# A helical minibinder against FabZ

The starting design is a 64-residue minibinder that lays two helices across the β-sheet of its target, 3-hydroxyacyl-[acyl-carrier-protein] dehydratase FabZ. None of these binders has been made or assayed; all structures and binding effects are predictions.

Target sequence: MTTETHTLKIEEIIELLPHRYPFLLVDRVLEFEESKYLRAVKNVSVNEPFFQGHFPGKPIFPGVLILEAMAQATGILAFKSVGKLEPGELYYFAGIDEARFKRPVVPGDQMIMEVTFEKTRRGLTRFKGVATVDGKIVCEATMMCARSREA

Starting design: SSDEEFALFAAKVGKLFYRENPEIHQKAFDALQDYYDAETDPELKARYQRELDELRALGEEAAQ

The predicted pose of the binder on its target:
Amino acid sequence: MTTETHTLKIEEIIELLPHRYPFLLVDRVLEFEESKYLRAVKNVSVNEPFFQGHFPGKPIFPGVLILEAMAQATGILAFKSVGKLEPGELYYFAGIDEARFKRPVVPGDQMIMEVTFEKTRRGLTRFKGVATVDGKIVCEATMMCARSREA
Amino acid sequence: SSDEEFALFAAKVGKLFYRENPEIHQKAFDALQDYYDAETDPELKARYQRELDELRALGEEAAQ
Repeated sequence: MTTETHTLKIEEIIELLPHRYPFLLVDRVLEFEESKYLRAVKNVSVNEPFFQGHFPGKPIFPGVLILEAMAQATGILAFKSVGKLEPGELYYFAGIDEARFKRPVVPGDQMIMEVTFEKTRRGLTRFKGVATVDGKIVCEATMMCARSREA
Repeated sequence: SSDEEFALFAAKVGKLFYRENPEIHQKAFDALQDYYDAETDPELKARYQRELDELRALGEEAAQ
């Protein structure tokens, strides 16, 4: 008897998301339930390209990239829930509200991201996102995402 | 409320994208219109109307 708890490996993630190195920020989906929530991981390596500039001699994972990683996680949840992007569509990170950065994320950290469907209307979807390291919150935000065709 | 929070968040998104992505602007407008149409509290309905008027004006400006 198989459970409905789902994991996704990187090969499945790259089928869903258009993002590639160095902007793909989800390594694995640990668990998801369609139209409810998704839990994913980003393993933060010293080899991340942005550590060259953020900051020389003091590598700190940029807060805006935590938000980007959570937005990618919302995309995976959305595509598993309502369908993949169509050719010529983009998934827009359309808005952020109530963003809080509570702890730094550094090389060696395993960042766990949990994103939750809150409400959708007319192709706009609001998600709550929480990122943790070692069980402690590093970032939380409310996000609005949308599918739209390129002009 | 959850509906009010979503509607006002959608209005912010619509104001942000009125030049850069007219489709997202239109989605935001349509979502807010749905909440307006369903709203029975006169004060909140009036607030939604003001947001719809602003979005409409921005959309018209972008079309010039």

On binder helix 1, F6, F9 and V13 surround target M144, while D3 and K12 form salt bridges with target K119 and D97, respectively. Binder N21, in the loop, and E23 and I24, on helix 2, gather around target S148. Farther along that helix, D30, A31, D34 and Y35 face target R121 and R122. Each trial is compared with the baseline, the best design up to that point.

## 1. F6W

F6W, in helix 1, is predicted to weaken binding and is not kept. F6 nestles among target K119, T120, R121, L124, R126 and M144. With tryptophan, the binder cannot be placed reliably, possibly because the larger ring fits this site poorly.

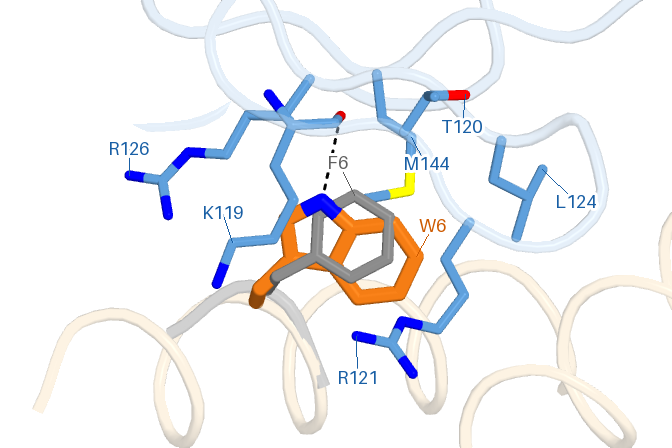
F6W beside target K119, R121, L124, R126 and M144, with the old side chain gray, the new one orange and target residues blue. In every panel, a dashed line is a polar contact in that particular model; a bond that most other predictions lack is treated as absent in the text.

## 2. D34N

D34N, in helix 2, is expected to reduce affinity. The aspartate forms salt bridges with target R121 and R122, whereas asparagine only touches and hydrogen-bonds to R121. Their shapes are similar, so the lost charge is the likely cause. D34 stays.

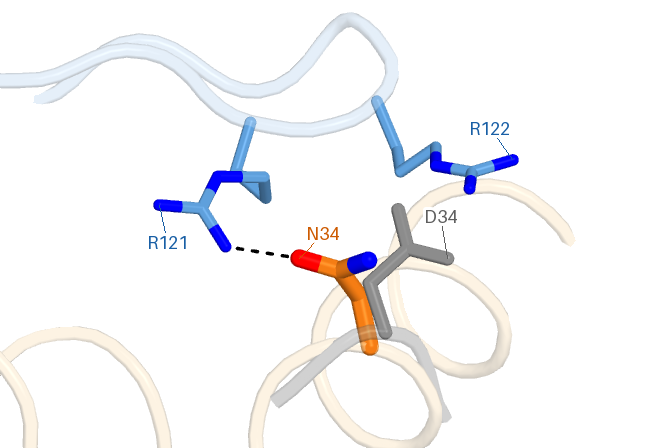
D34N with target R121 and R122.

## 3. A10G and K27V

With A10G in helix 1 and K27V in helix 2, the design is less likely to bind, by the model. A10 grazes target L124 and M144, and K27 grazes target R122, L124 and R147. The variant has no dependable placement. Both new residues favor helices less, which may explain the loss; neither is kept.

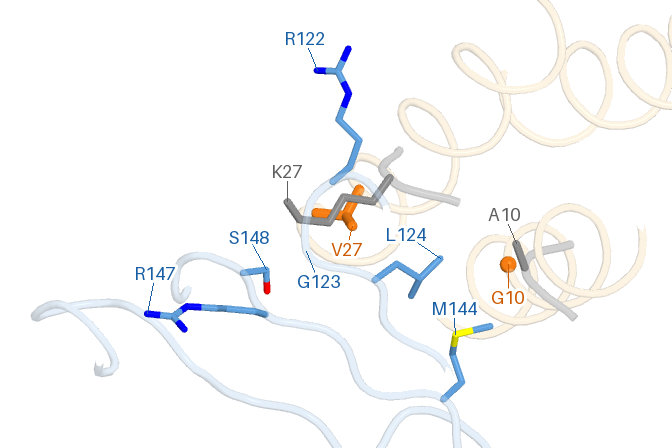
K27V and A10G near target R122, L124, M144 and R147.

## 4. F6W and Y35Q

Pairing F6W with Y35Q is predicted to weaken binding greatly, and the baseline stands. The pair alters the ring beside target L124 and M144 and removes the one against target R121, leaving the binding mode uncertain. The loss exceeds that of F6W alone, suggesting that Y35Q adds a cost in this setting.

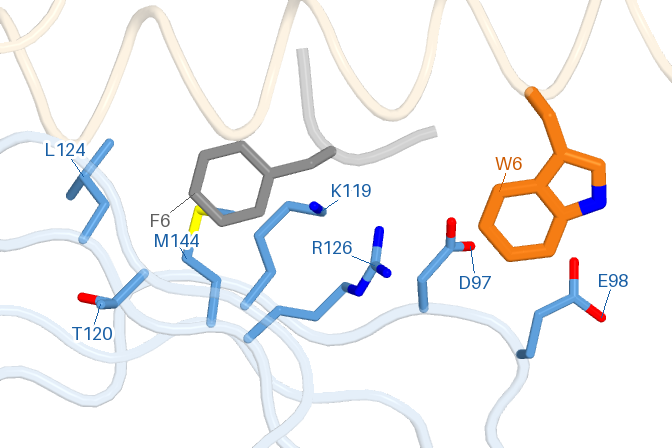
F6W, overlaid on the earlier design's pose, near target K119, L124, R126 and M144.

## 5. E23Y

E23Y, early in helix 2, leaves predicted affinity about the same and is not adopted. Glutamate hydrogen-bonds to target S148 and the R149 backbone; tyrosine instead lies against target R149, E150 and A151. Binder N21 also shifts its hydrogen bond from S148 to the R149 backbone. The gains and losses appear to cancel.

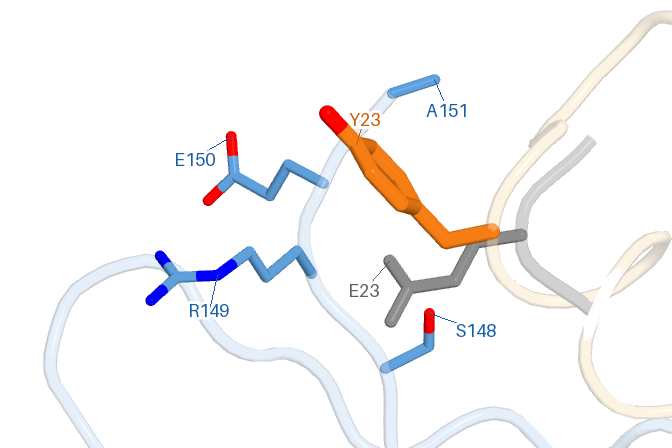
E23Y with target S148, R149, E150 and A151.

## 6. F6D, F9W and V13L

Together, F6D, F9W and V13L are expected to reduce affinity sharply and are discarded. The original helix 1 residues all meet target M144, and no reliable complex emerges without them. Burying a charge at position 6 or crowding the sheet with larger side chains could each be responsible.

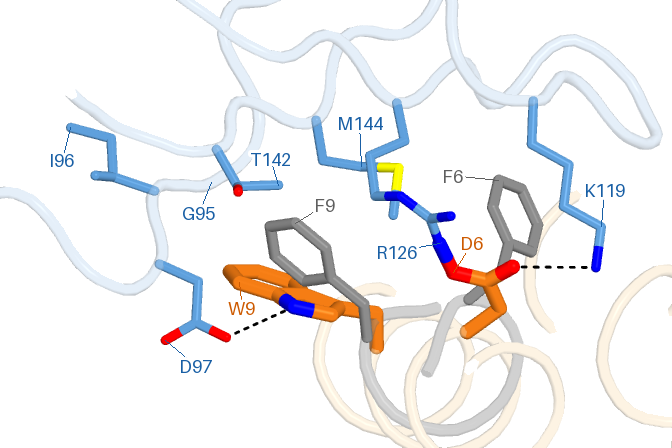
F9W and F6D near target G95, D97, K119, R126 and M144.

## 7. E23N and K27N

E23N and K27N, both in helix 2, are predicted to strengthen binding and enter the baseline. N23 keeps the hydrogen bond to the target R149 backbone but lets go of S148. N27 rests against target R122, which lysine only brushed. Binder V13 gains target L124, while F9 loses target I96, T142 and M143. Removing a positive charge near R122 may help, though neither substitution is tested alone.

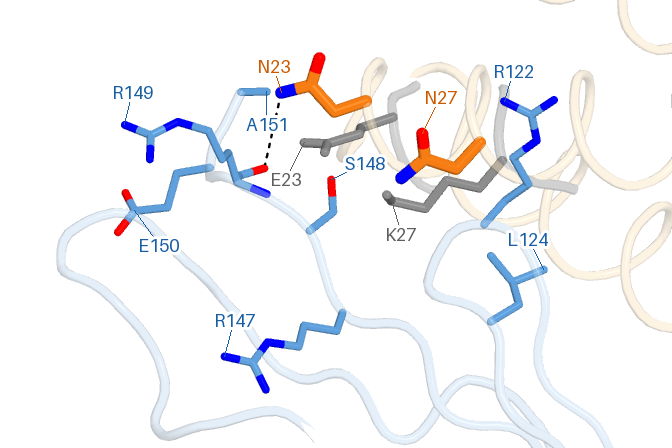
E23N and K27N near target R122, L124, S148 and R149.

## 8. F9M, N23E and A31I

F9M, N23E and A31I are together expected to enhance affinity and are carried forward. In the baseline, F9 meets only target G95 and M144; flexible methionine spreads over target I96, D97, R126, T142, M143 and M144. E23 restores the hydrogen bond to target S148, despite the nearby negative charge of E150. I31 adds target L124 to alanine's contacts with R121 and R122. Better nonpolar packing is a plausible cause, but the credit cannot be divided.

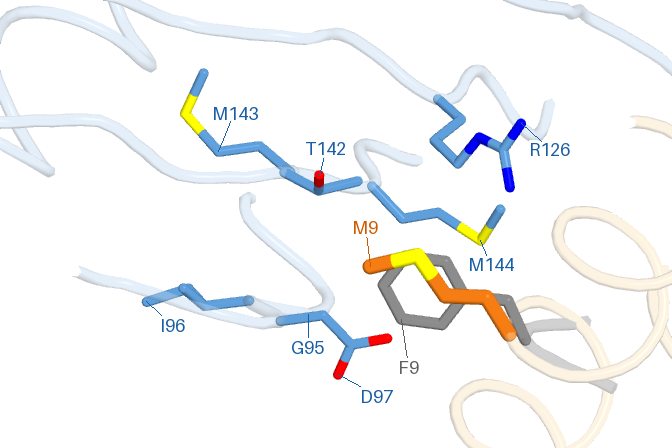
F9M with target I96, D97, R126, T142, M143 and M144.

## 9. Y35T

Y35T leaves the design about as likely to bind, by the model, so the baseline keeps tyrosine. The ring leans from helix 2 onto target R121, whereas threonine makes no lasting contact. That packing seems dispensable in this baseline.

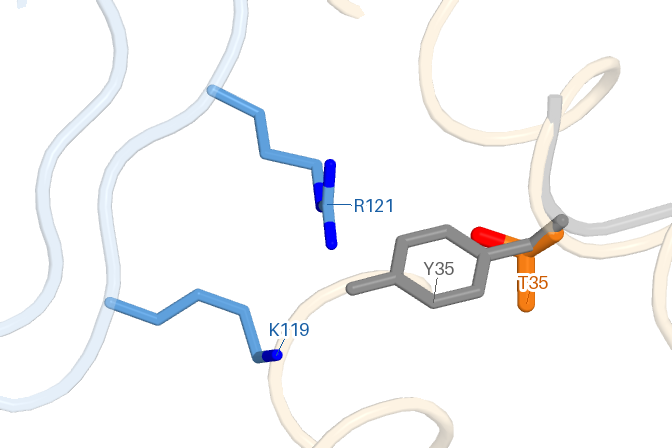
Y35T near target K119 and R121.

## 10. Y35E

Y35E is predicted to weaken binding and is dropped. Glutamate trades the ring's packing for a salt bridge with target R121, and binder E23 no longer rests against target S148. The contacts do not clearly explain the loss, but they show that an added salt bridge need not improve a design.

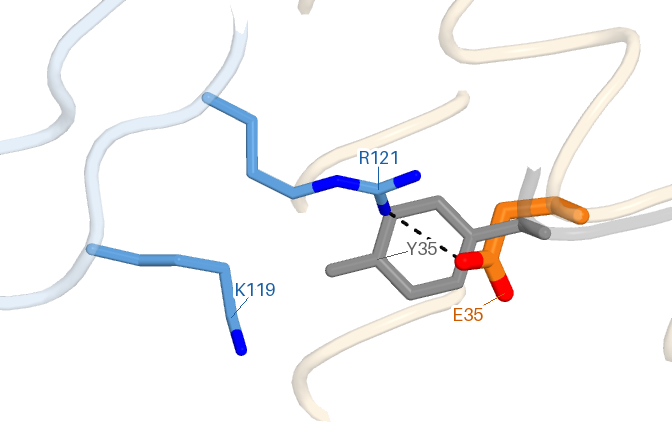
Y35E near target K119 and R121.

## 11. F6W and E20S

F6W with E20S makes the design far less likely to bind, by the model, and neither is retained. W6 keeps phenylalanine's partners and adds target T125, while position 20 only skims target A151 either way. However, binder A10 loses target M144, and binder Y35 loses target R121. The bulkier ring may disturb how the helices sit.

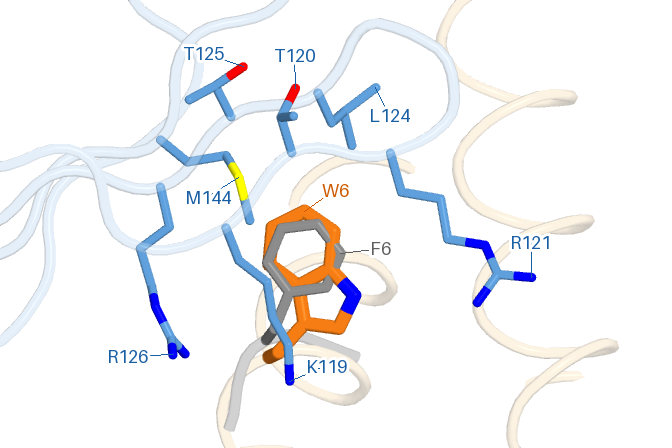
F6W among target K119, R121, L124, T125, R126 and M144.

## 12. M9W, F17Y and D34E

Combining M9W, F17Y and D34E is expected to reduce affinity greatly, so the baseline holds. W9 gains target G95 but gives up R126, T142 and M143. Y17 keeps target Y92 but loses A94, and E34 preserves the salt bridges to target R121 and R122. Binder A10 and V13 lose target M144, and binder K12 loses target D97. This pattern suggests a poorly seated helix 1, without isolating a cause.

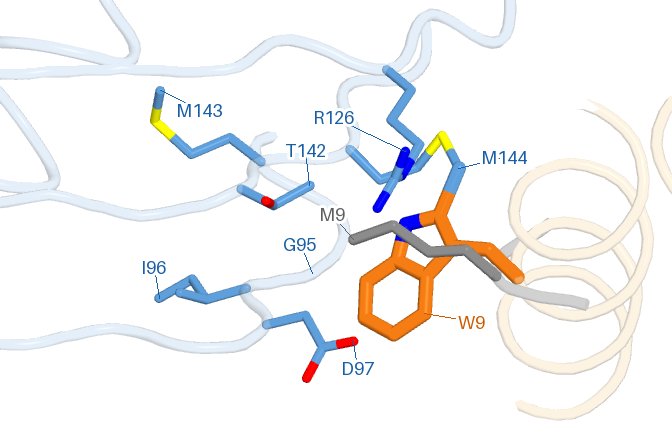
M9W with target G95, I96, D97, R126 and M144.

## 13. V13F

V13F is predicted to weaken binding severely and is rejected. Phenylalanine retains valine's contacts with target A94, L124 and M144 and extends to C145 and A146. Yet binder M9 loses target I96 and M143, and binder A10 loses target M144. The ring probably props helix 1 away from the sheet, gaining contacts at its neighbors' expense.

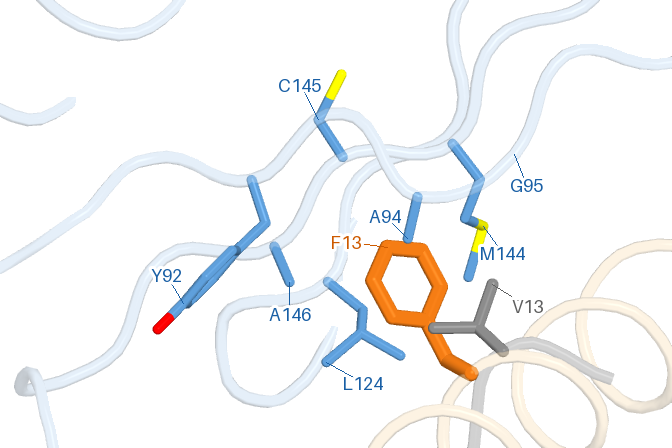
V13F with target A94, L124, M144, C145 and A146.

## 14. F6H and N27Y

By the model, F6H with N27Y leaves the design much less likely to bind, and both are set aside. In the baseline, F6 fills the site by target L124 and M144, and N27 hydrogen-bonds to the target R122 backbone. The variant's placement is uncertain; histidine may be too polar, or tyrosine too large.

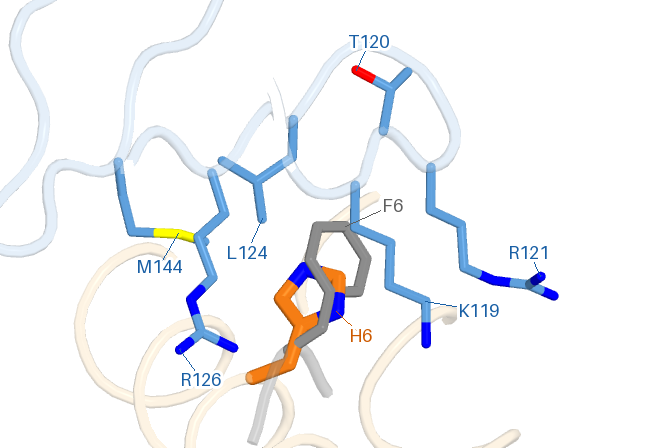
F6H beside target K119, R121, L124, R126 and M144.

## 15. F6L

F6L is expected to reduce affinity steeply, so F6 remains. Replacing the ring that sits among target K119, R121, L124, R126 and M144 leaves no trustworthy binding mode. Leucine is also hydrophobic, which suggests that this site needs phenylalanine's size and flat shape as well.

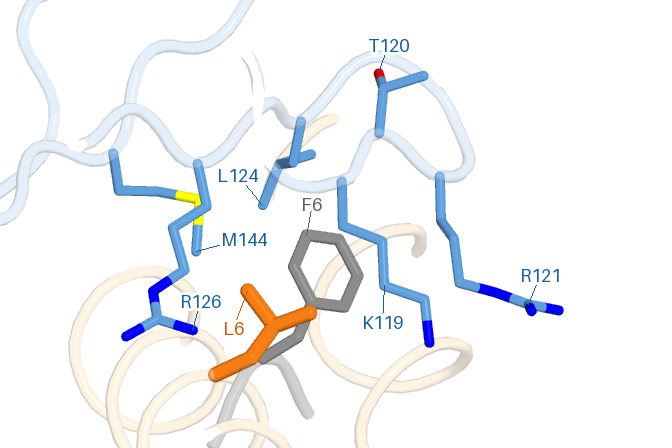
F6L beside target K119, R121, L124, R126 and M144.

## 16. M9R, I24E and D30T

M9R, I24E and D30T are jointly predicted to weaken binding greatly and are not kept. The variant finds no convincing position on FabZ. Arginine brings positive charge to a site beside target R126, glutamate replaces nonpolar packing against target Y92, A146 and S148, and threonine cannot keep the salt bridge to target R122. Any of these could contribute.

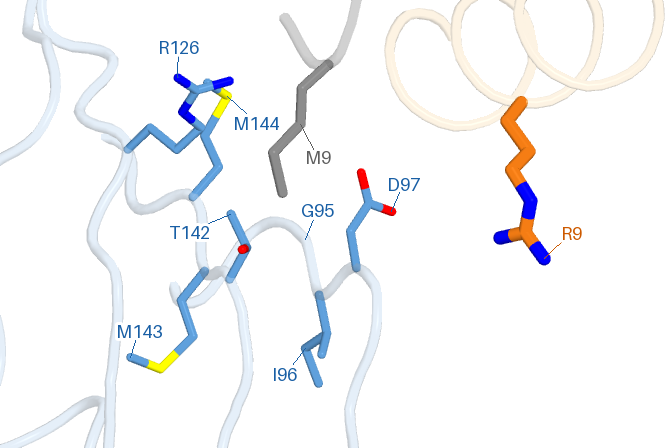
M9R, overlaid on the earlier design's pose, near target I96, D97, R126 and M144.

## 17. E5Q and K12R

The helix 1 pair E5Q and K12R is expected to reduce affinity, leaving the baseline in place. Q5 loses glutamate's salt bridge to target R126, while R12 preserves lysine's to target D97. Binder S2 gains hydrogen bonds to R126, but binder M9 and A10 lose some contact with the sheet. The lost charge pair and looser packing may outweigh that gain.

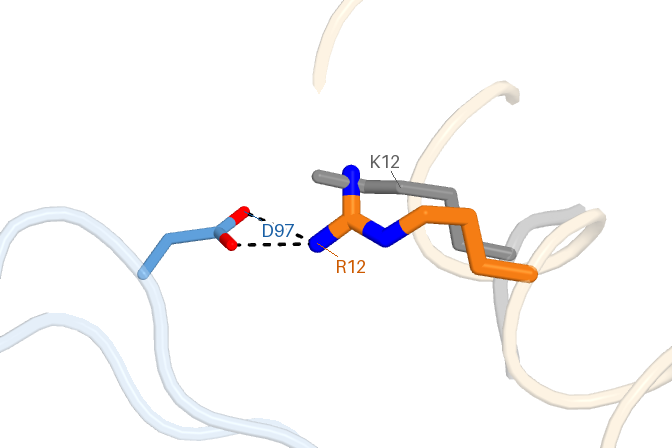
K12R with target D97.

## 18. L16R

L16R, in helix 1, is predicted to strengthen binding and joins the baseline. Leucine hardly reaches target A94, whereas arginine hydrogen-bonds to its backbone. The gain probably comes from giving an available backbone carbonyl a donor long enough to reach it.

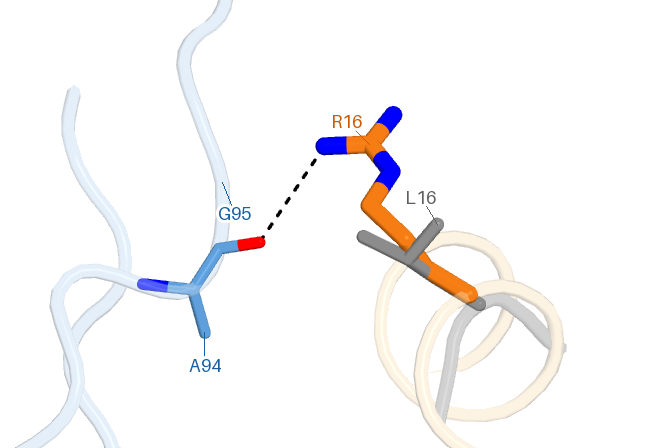
L16R with target A94 and G95.

## The resulting design

The best design comes from trial 18 and is far more likely to bind than the start, by the model. It carries F9M, L16R, K27N and A31I, with position 23 back at glutamate.

Final sequence: SSDEEFALMAAKVGKRFYRENPEIHQNAFDILQDYYDAETDPELKARYQRELDELRALGEEAAQ

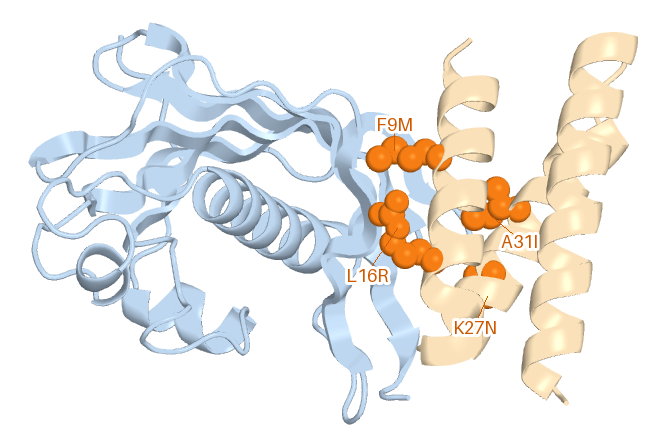
The final complex, with the target pale blue, the binder pale orange and side chains that differ from the start as orange spheres.

## What FabZ wants from a binder

The predictions favor a closely fitted nonpolar face on helix 1 around target L124 and M144: phenylalanine at 6, methionine at 9, alanine at 10 and valine at 13. Single substitutions support F6 and V13, while the evidence for M9 and A10 comes from combinations. Around this core, binder D3, E5 and K12 pair with target K119, R126 and D97, respectively, and arginine at 16 reaches the target A94 backbone.

On helix 2, the favored design sets nonpolar I24 against target Y92 and A146, and meets the region around target R121 and R122 with neutral N27, nonpolar I31 and acidic D30 and D34. Binder positions 23 and 35 tolerate some change, although glutamate at 35 is disfavored.

The predictions argue against replacing F6, putting a bulky ring at 13 or neutralizing D34. Less directly, they also disfavor tryptophan at 9 and charges at 9 or 24. A larger side chain that gains contacts is a poor trade when its neighbors lose their hold on the sheet.